Minibinder design against an Acidobacteriaceae DUF4265 protein

The target was a DUF4265 domain-containing protein from Acidobacteriaceae, possibly a single domain of it. Its site combined the N-terminal segment, exposed strands and one face of a helix, with aromatic side chains set among acidic ones. All structures here were computed, and every binding outcome was judged from those models rather than measured.

Target sequence: MSESEEEFVKVVIDLPDAEDGVGGEGVWSVKVGEDRYEIRNSPWHTLEINFMDVVRAIASAENKNPVVQEVVRRGGHRAIQIVFCDEGMEKKDVVFARVEELGASCENADGKLYAIDLPPLVDFDSVADYLEECQGMGWLEQRYAAQPQAMGTEDLVN

Starting binder, 79 residues: QSSLSRGRLRRFELGNVTFYIGIDDDYDDDYDDDTVMLNVMVHRGRRIQQAPIRAPASRIEPGTPEFYELLEEIEALLQ

In silico complex, binder last:
């Protein structure tokens, strides 16, 4: 058994396009510098920030979690967010086994939402096409950013 | 070995399983002194599971046998 000094802290991603009012999404991160946090879970709602991205985040008050201001470095991951329909609930293990076979990771919480994280070398179209087939069978709905996200503000060198 | 903290997750490894565990912000649990609510994230290969877990306060001190038994129970619960 071993223990590591790595510690996750929460940062908040604003959801300004929420139709119902001001919303935010908390995600776990590792502090990697002054006001710099590396994202350590795949977000459930935003499509703009991915696992292993580094963000600049600032706490607005002493008792508040830092709020993300910008992405400063991309980790090269992509994401697909899914929710299972009632007819698809019994298919979850088959779907996740195939997604994992394709090299992606599956994350779930106590809610209905599942996040699929795609590391940089995973073929995005292979995963998305499979999930589109599942959607056509009525098992799930999926969404994702159609293109890789733009570079972070500190990715530009020379 | 320091105690678990609110609003933070600490990393523990047990075999091939990695746990990230911390005490949840306790808006509804101040009254129940015998248990705490934990935020738990378990990494098992490419499968990641998060869940709140209520546990006896006597079992959450890292470095104790009770704590490592709790990790095994959480792993079994979350598969």
């Amino acid at each position: 058994m071993s223990e590591s000094e790595e510690e996750f802290v929460k940062v908040v991603i604003d959801l300004p396009d929420a139709e119902d009012g001001v919303g935010g999404e908390g995600v776990w991160s590792v502090k990697v510098g002054e006001d710099r946090y590396e994202i350590r879970n795949s977000p459930w709602h935003t499509l703009e920030i991915n696992f292993m991205d580094v963000v600049r985040a600032i706490a607005s008050a002493e008792n508040k979690n830092p709020v993300v201001q910008e992405v400063v470095r991309r980790g090269g991951h992509r994401a697909i967010q899914i929710v299972f329909c009632d007819e698809g609930m019994e298919k979850k293990d088959v779907v996740f086994a195939r997604v994992e076979e394709l090299g992606a990771s599956c994350e779930n919480a106590d809610g209905k939402l599942y996040a699929i994280d795609l590391p940089p070398l995973v073929d995005f179209d292979s995963v998305a096409d499979y999930l589109e087939e599942c959607q056509g069978m009525g098992w799930l709905e999926q969404r994702y950013a159609a293109q890789p996200q733009a570079m972070g503000t500190e990715d530009l060198v020379n | 070995q320091s105690s678990l903290s609110r609003g933070r997750l600490r990393r523990f490894e047990l075999g091939n399983v990695t746990f990230y565990i911390g005490i949840d912000d306790d808006y509804d649990d101040d009254y129940d002194d015998d248990t705490v609510m934990l935020n738990v994230m378990v990494h098992r290969g490419r499968r990641i599971q998060q869940a709140p877990i209520r546990a006896p306060a006597s079992r959450i001190e890292p470095g104790t046998p009770e704590f490592y038994e709790l990790l095994e129970e959480i792993e079994a619960l979350l598969q």

The binder began by pairing its first strand with the target's N-terminal segment and its fourth with target Cys106 and Asn108. Between them, binder Leu9, Tyr20, Asn39 and Met41 covered target Phe8 and Trp28. All changes were to the binder, and each mutant was built on and compared with the incumbent, the best design so far.

For binding to the target, Arg46Lys/Tyr68Ala was predicted to be inconsequential, and the starting design stayed. In the loop before the fourth strand, lysine lay against target Glu100, Gly103 and Ser105 as arginine had, but lacked its hydrogen bond to the Gly103 backbone. Alanine gave up the binder helix's contact with target Met1. Neither interaction seemed essential, although a new salt bridge from binder Arg11 to target Glu6 may have compensated.

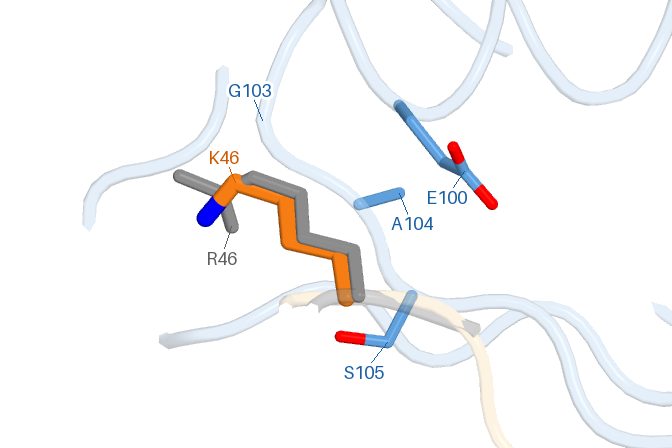
Arg46Lys beside target Glu100, Gly103 and Ser105, with the old side chain gray, the new one orange and target residues blue. Only one of the repeated predictions is pictured each time, with dashes for its possible hydrogen bonds; a bond that most other predictions lack is treated as absent in the text.

Introduced into the binder, Gln1Asn/Leu9Met compromised the predicted affinity. The terminal glutamine had only grazed target Glu3, and asparagine made no lasting contact. In the first strand, methionine preserved leucine's backbone bond to target Phe8 and its packing on Phe8 and Trp28. The contacts offered little explanation, though a flexible methionine may fit aromatic rings less snugly than a branched leucine.

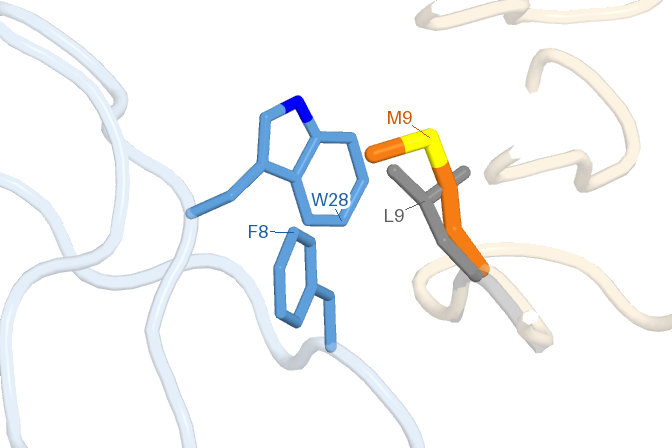
Leu9Met with target Phe8 and Trp28.

With Glu13Trp/Tyr20Arg/Arg47His/Tyr68Ser, modelled binding came out weaker than for the incumbent, and the mutant could not be placed reliably. Binder Glu13 had hydrogen-bonded to target Ser2, while the two tyrosines had rested on target Phe8 and Met1. Binder Arg47, in the fourth strand, had lain on target Phe96 and paired with Glu100, a double role that a short, mostly neutral histidine would struggle to fill.

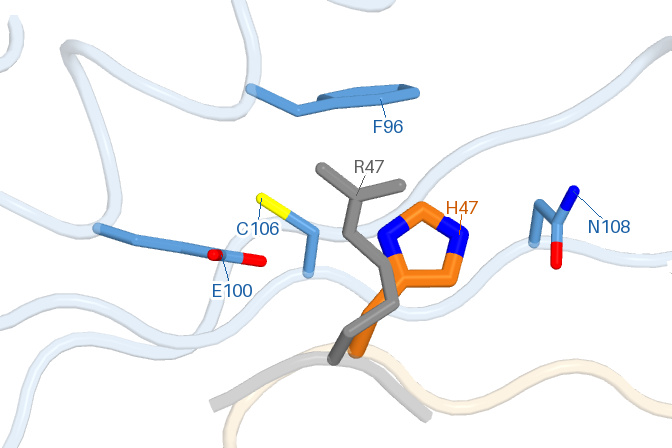
Arg47His near target Phe96, Glu100, Cys106 and Asn108.

For binding to the target, Arg10Lys/Glu13Tyr was predicted to be very harmful, leaving no trustworthy pose. Both positions lay in the first strand, where arginine had formed a salt bridge with target Glu3 and glutamate had bonded to target Ser2. Lysine kept the charge, so arginine's shape or the small polar contact at position 13 may have mattered.

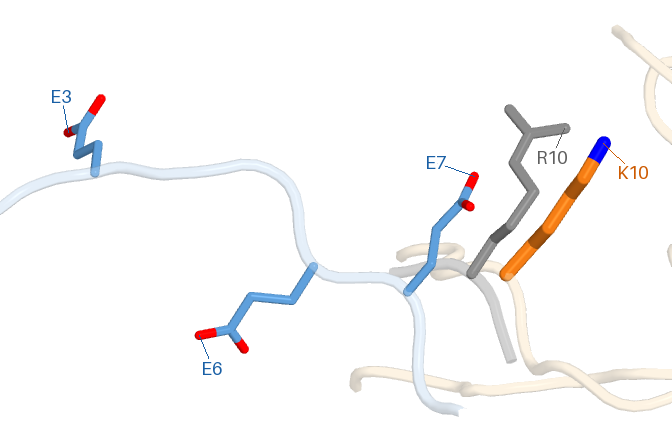
Arg10Lys among target Glu3, Glu6 and Glu7.

Leu9Val/Glu13Asp gave a severely compromised affinity in the prediction, and the binder's position became uncertain. Each change preserved the chemistry but shortened the side chain. Valine may have fallen short of target Phe8 and Trp28, or aspartate of target Ser2.

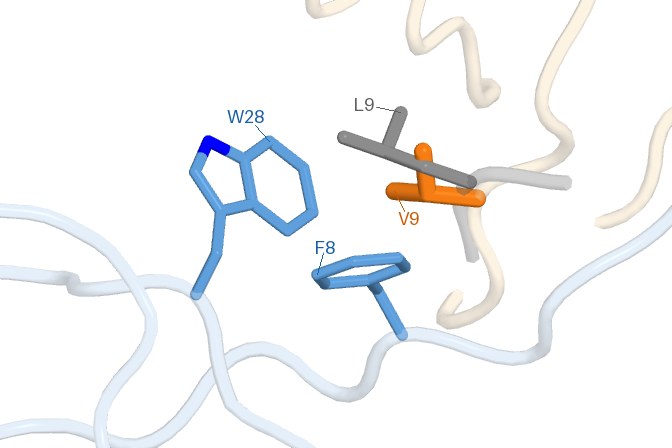
Leu9Val facing target Phe8 and Trp28.

With Tyr20Val/Arg46Glu, computed binding came out far weaker than for the incumbent, without a dependable model of the complex. Valine removed the second-strand ring that had met target Phe8. Glutamate put a negative charge where arginine had lain against target Glu100, making repulsion a plausible contributor.

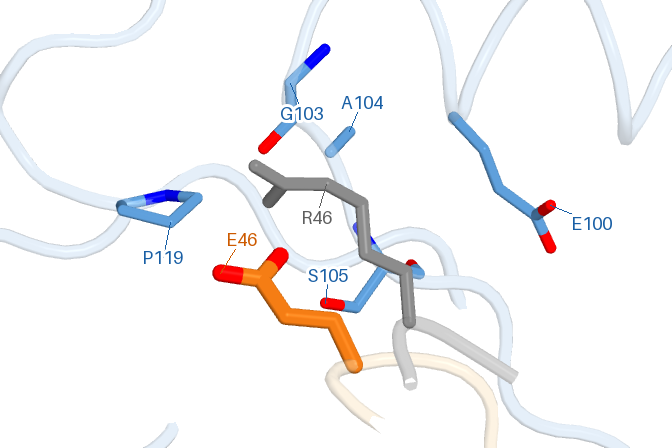
Arg46Glu, laid onto the earlier design's pose, near target Glu100, Gly103 and Ser105.

For binding to the target, Gln50His/Ser58Asp was predicted to be beneficial, and this mutant became the incumbent. In the fourth strand, histidine retained glutamine's hydrogen bond to target Glu107 and backbone bond to Asn108, and added packing against target Trp44, Glu107, Asn108 and Ala109. Loop position 58 had no stable contact either way, so the ring, both polar and flat, was the likelier cause. The gain came despite losing the salt bridge from binder Arg10 to target Glu3.

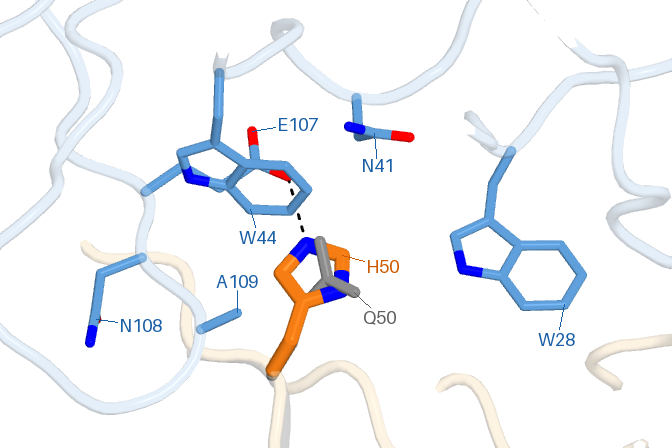
Gln50His among target Trp44, Glu107, Asn108 and Ala109.

Introduced into this binder, Tyr20Ile/Asp25Asn/Arg47Gln/Ile48Phe greatly compromised the predicted affinity, and no reliable arrangement emerged. The changes removed the ring against target Phe8 and neutralized both Asp25, which in the incumbent paired with target Lys10, and Arg47, the partner of target Glu100. Phenylalanine also added bulk where isoleucine had packed on target Glu107. Their effects could not be separated.

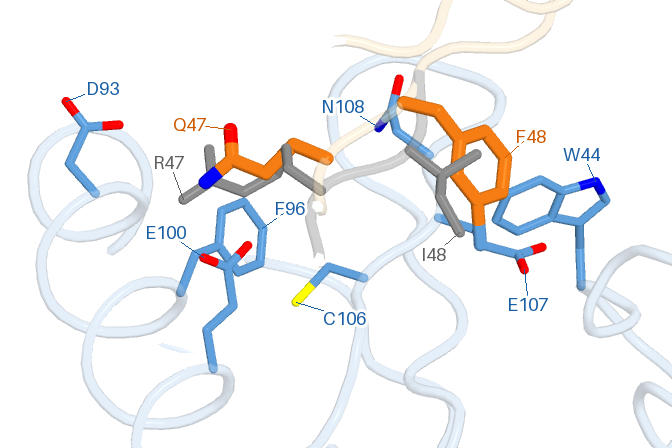
Ile48Phe and Arg47Gln near target Phe96, Glu100, Cys106 and Glu107.

With Tyr20Val/Arg46Gln, modelled binding came out much weaker than for the incumbent. Valine still touched target Phe8, but binder Met41 no longer did, and binder Arg8 lost its salt bridge to target Glu7. Glutamine hydrogen-bonded to the backbone of target Glu100 and Ala104 instead of Gly103. Those bonds evidently did not offset the smaller side chain at 20, the missing charge at 46, or both.

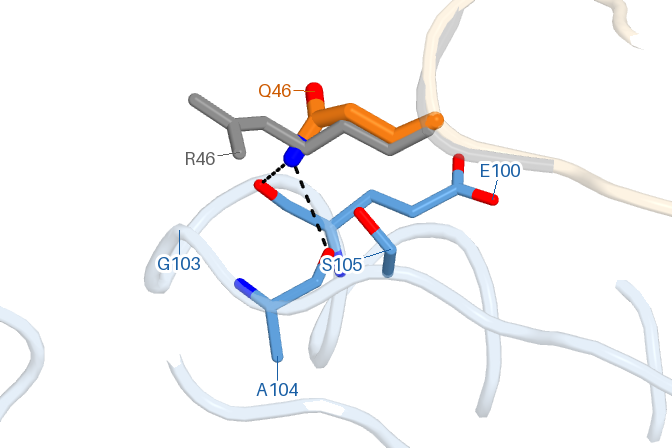
Arg46Gln beside target Glu100, Gly103, Ala104 and Ser105.

For binding to the target, Leu9His/Arg11Ala/Tyr20Arg/Ile48Lys was predicted to be highly detrimental. The old contacts at 9, 20 and 48 survived, Ala11 made a backbone bond to target Ser4, and Arg20 reached the backbone of target Arg40. Binder Met41, however, left target Phe8 and Trp28. Polar side chains probably made a poorer cover for these rings, even while touching them.

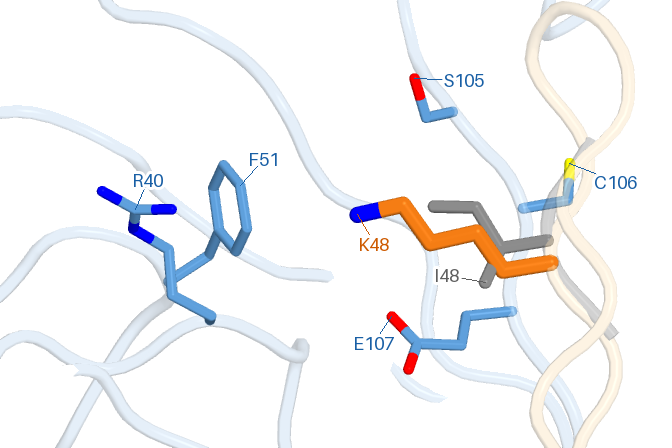
Ile48Lys near target Arg40, Cys106 and Glu107.

Arg8Lys/Leu9Lys/Ile48Leu/Pro52Glu sharply reduced the computed affinity and left the pose unresolved. Binder Arg8, just before the first strand, had packed on target Glu7 and Val9 and formed a salt bridge with Glu7. Lysine at 9 brought a charge to target Phe8 and Trp28, perhaps the costliest change. Leucine at 48 also removed the beta branching that suits a strand, while Pro52 had no persistent contact to lose.

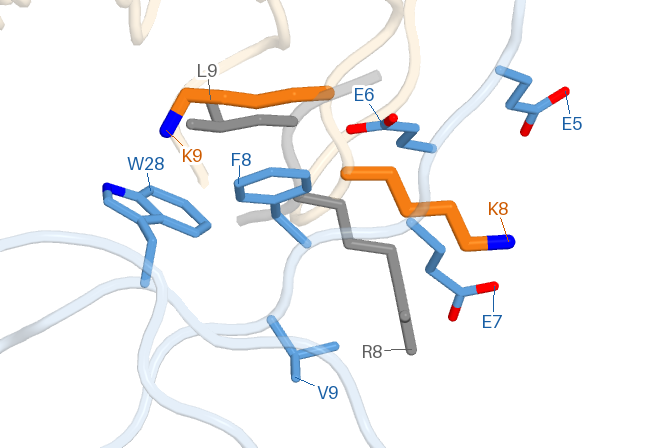
Leu9Lys and Arg8Lys near target Glu7, Phe8, Val9 and Trp28.

With Arg8Gln/Leu9Met/Asp25Glu/Ile48Ala, predicted binding came out far weaker than for the incumbent, with no convincing placement. Glutamine could not replace arginine's salt bridge to target Glu7, and alanine offered little to pack on target Glu107. The milder changes altered the side chains facing target Phe8, Trp28 and Lys10, and could not be cleared of blame.

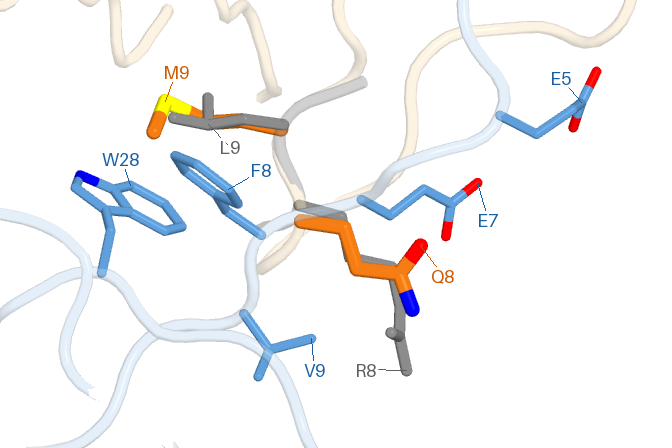
Leu9Met and Arg8Gln beside target Glu7, Phe8, Val9 and Trp28.

For binding to the target, Gly7Pro/Asp25Leu was predicted to be harmful. Like glycine, proline only brushed target Phe8, Val9, Lys10 and Trp28, but it would restrict the loop entering the first strand. Leucine lost the salt bridge to target Lys10 without finding another partner, and binder Met41 parted from target Trp28. Which difference mattered was unclear.

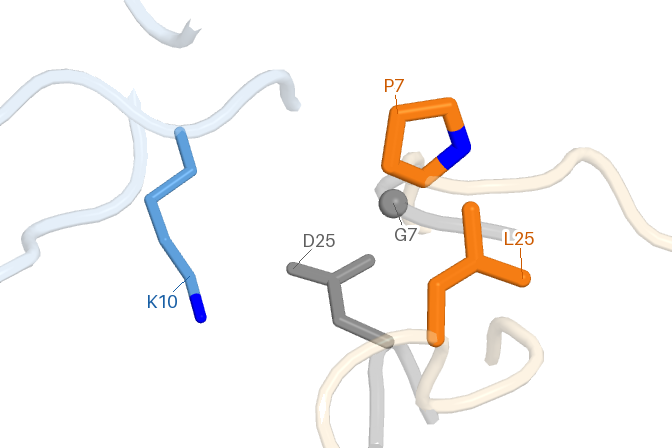
Gly7Pro and Asp25Leu with target Lys10.

Introduced into the binder, Leu9Met/Tyr20Phe lowered the modelled affinity. Methionine still packed on target Phe8 and Trp28, phenylalanine still met Phe8, and binder Arg10 regained its salt bridge to target Glu3. The contacts did not explain the loss. Its recurrence with Leu9Met hinted at a preference for leucine, although the tyrosine hydroxyl might also have counted.

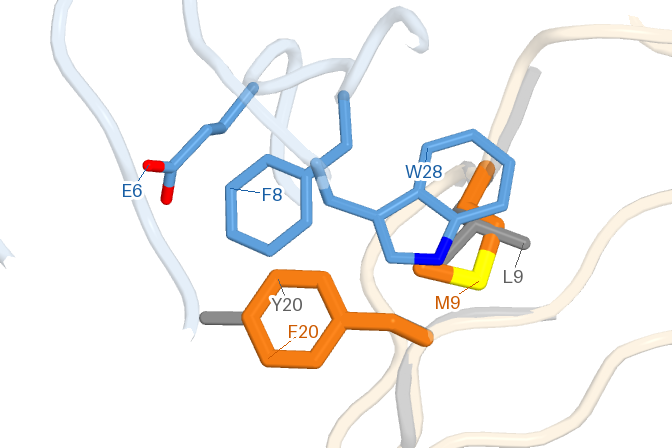
Leu9Met and Tyr20Phe near target Glu6, Phe8 and Trp28.

With Asp25Pro/Arg59Ser, computed binding came out stronger than for the incumbent, which this mutant replaced. Neither new loop residue held on to the target, and binder Ser5 gained a hydrogen bond to target Glu7. The salt bridge to target Lys10 and binder Met41's contact with target Trp28 both vanished, as in the Asp25Leu mutant, so those losses alone probably did not explain that earlier result. Proline may have helped by stiffening its loop, but it was not tested alone.

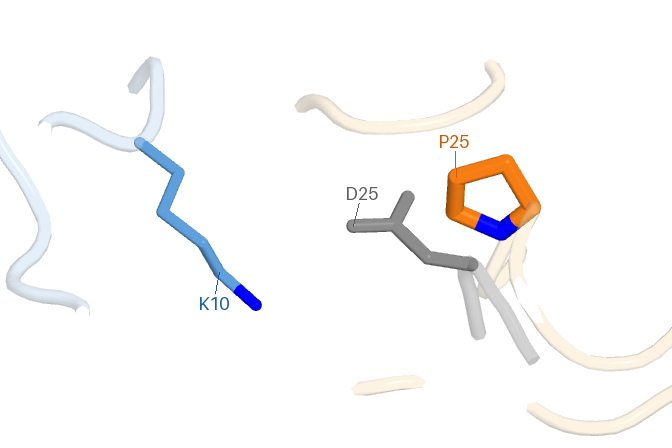
Asp25Pro near target Lys10.

For binding to the target, Leu9Phe/His50Glu was predicted to be strongly damaging, and no credible pose was found. Histidine had nestled among target Asn41, Trp44, Glu107 and Ala109. Glutamate removed that ring and set a negative charge beside Glu107, while phenylalanine may have crowded target Phe8 and Trp28.

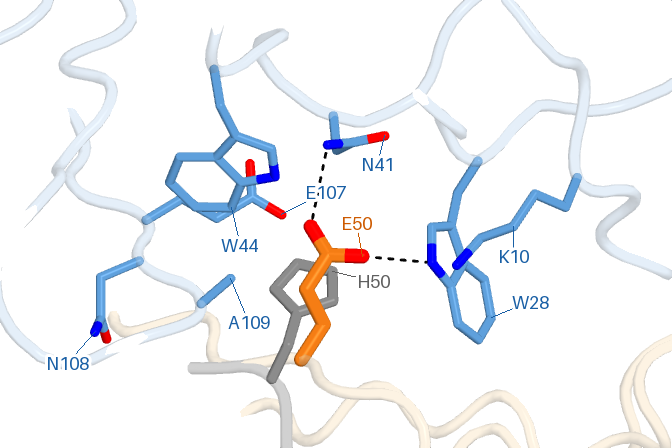
His50Glu among target Asn41, Trp44, Glu107 and Ala109.

Arg11Ala/Arg46Tyr/Ile48Ser/Gln49Glu gave a badly compromised predicted affinity and an uncertain complex. Alanine trimmed a side chain that had packed on target Ser4. The other changes clustered around the fourth strand, removing the positive charge by target Glu100, shrinking the residue on target Glu107 and adding an acid near target Asn108. Together they may have undermined that strand's pairing.

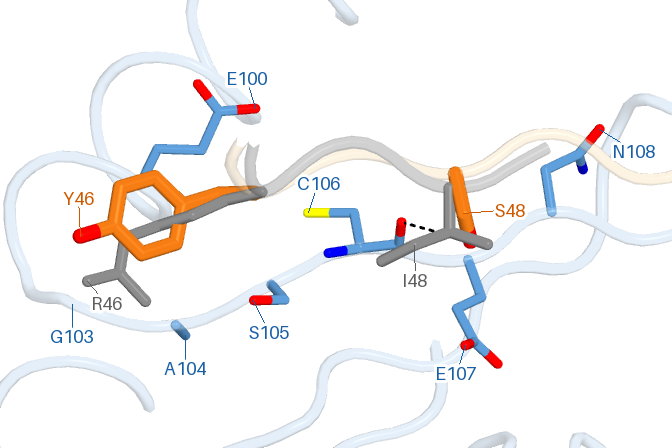
Arg46Tyr and Ile48Ser near target Glu100, Ser105, Cys106 and Glu107.

With Phe19Tyr/His43Arg/Gln49Asn/Glu61Thr, modelled binding came out stronger than for the incumbent, and all these changes were carried forward. Positions 19 and 61 made no sustained target contact. Arg43, in the third strand, newly grazed target Ser105, and Asn49 skimmed target Asn108 as glutamine had. Such light contacts did not explain the gain, though a more positive binder might suit this acidic target.

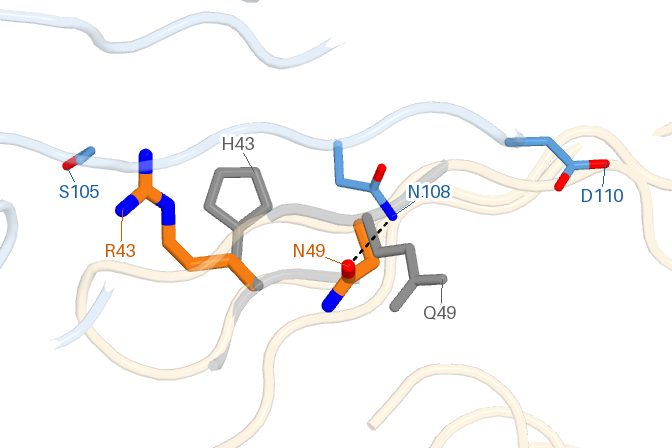
Gln49Asn and His43Arg near target Ser105, Asn108 and Asp110.

For binding to the target, Arg10Asp/Phe12Trp/Arg47Asp/Tyr68Thr was predicted to be very harmful. The binder shifted, and none of the changed positions kept a stable contact. The salt bridges to target Glu3 and Glu100 disappeared, along with packing on target Met1 and Phe96. Binder Asp24 found target Lys10 and Asn65 instead. Turning both arginines into acids plausibly repelled the binder from its former position.

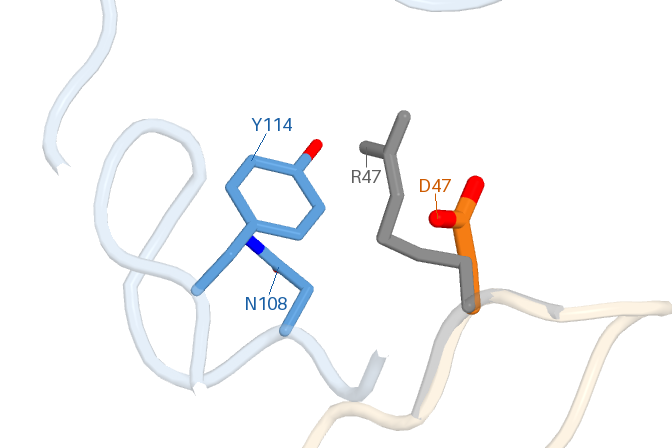
Arg47Asp, with the old binder laid onto the new pose, near target Asn108 and Tyr114.

The best design overall carried Phe19Tyr/Asp25Pro/His43Arg/Gln49Asn/Gln50His/Ser58Asp/Arg59Ser/Glu61Thr. It was predicted to bind far better than the starting design, with a confidently modelled interface.

Final binder: QSSLSRGRLRRFELGNVTYYIGIDPDYDDDYDDDTVMLNVMVRRGRRINHAPIRAPADSITPGTPEFYELLEEIEALLQ

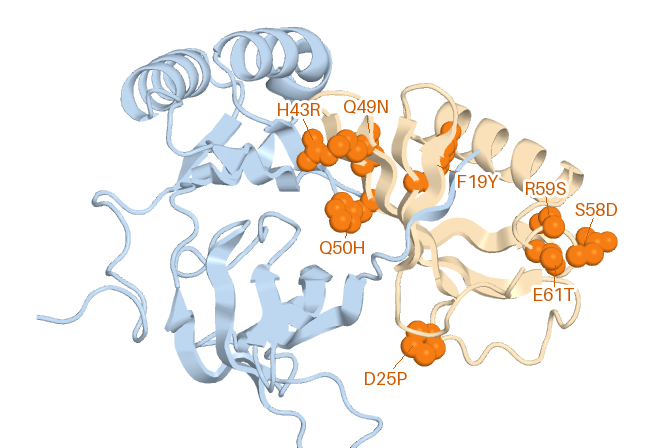
The whole final complex, with the target pale blue, the binder pale orange and side chains that differ from the start as orange spheres.

Because every mutant combined changes, preferences at single positions remained inferences. The predictions favored a binder paired through its backbone at both sides of the site: Leu9, Arg11 and Glu13 with target Phe8, Ser4 and Ser2, and Arg46, Ile48 and His50 with target Cys106 and Asn108. Target Phe8 and Trp28 were best covered by binder Leu9 and Tyr20, supported by Asn39 and Met41. Binder position 48 favored the branched, hydrophobic isoleucine, and position 50 a histidine able to pack on target Trp44 while hydrogen-bonding to Glu107.

The target's acidic patches favored long, positive side chains: binder Arg8 and Arg10 by target Glu7 and Glu3, arginine or lysine at 46, and Arg47 spanning target Phe96 and Glu100. Binder Tyr68 and the salt bridge to target Lys10 appeared dispensable. The predictions argued against acids at binder positions 10, 46, 47 and 50, and against replacing Leu9, Glu13, Tyr20 or Ile48, since every mutant that did so fared worse, even with a similar side chain.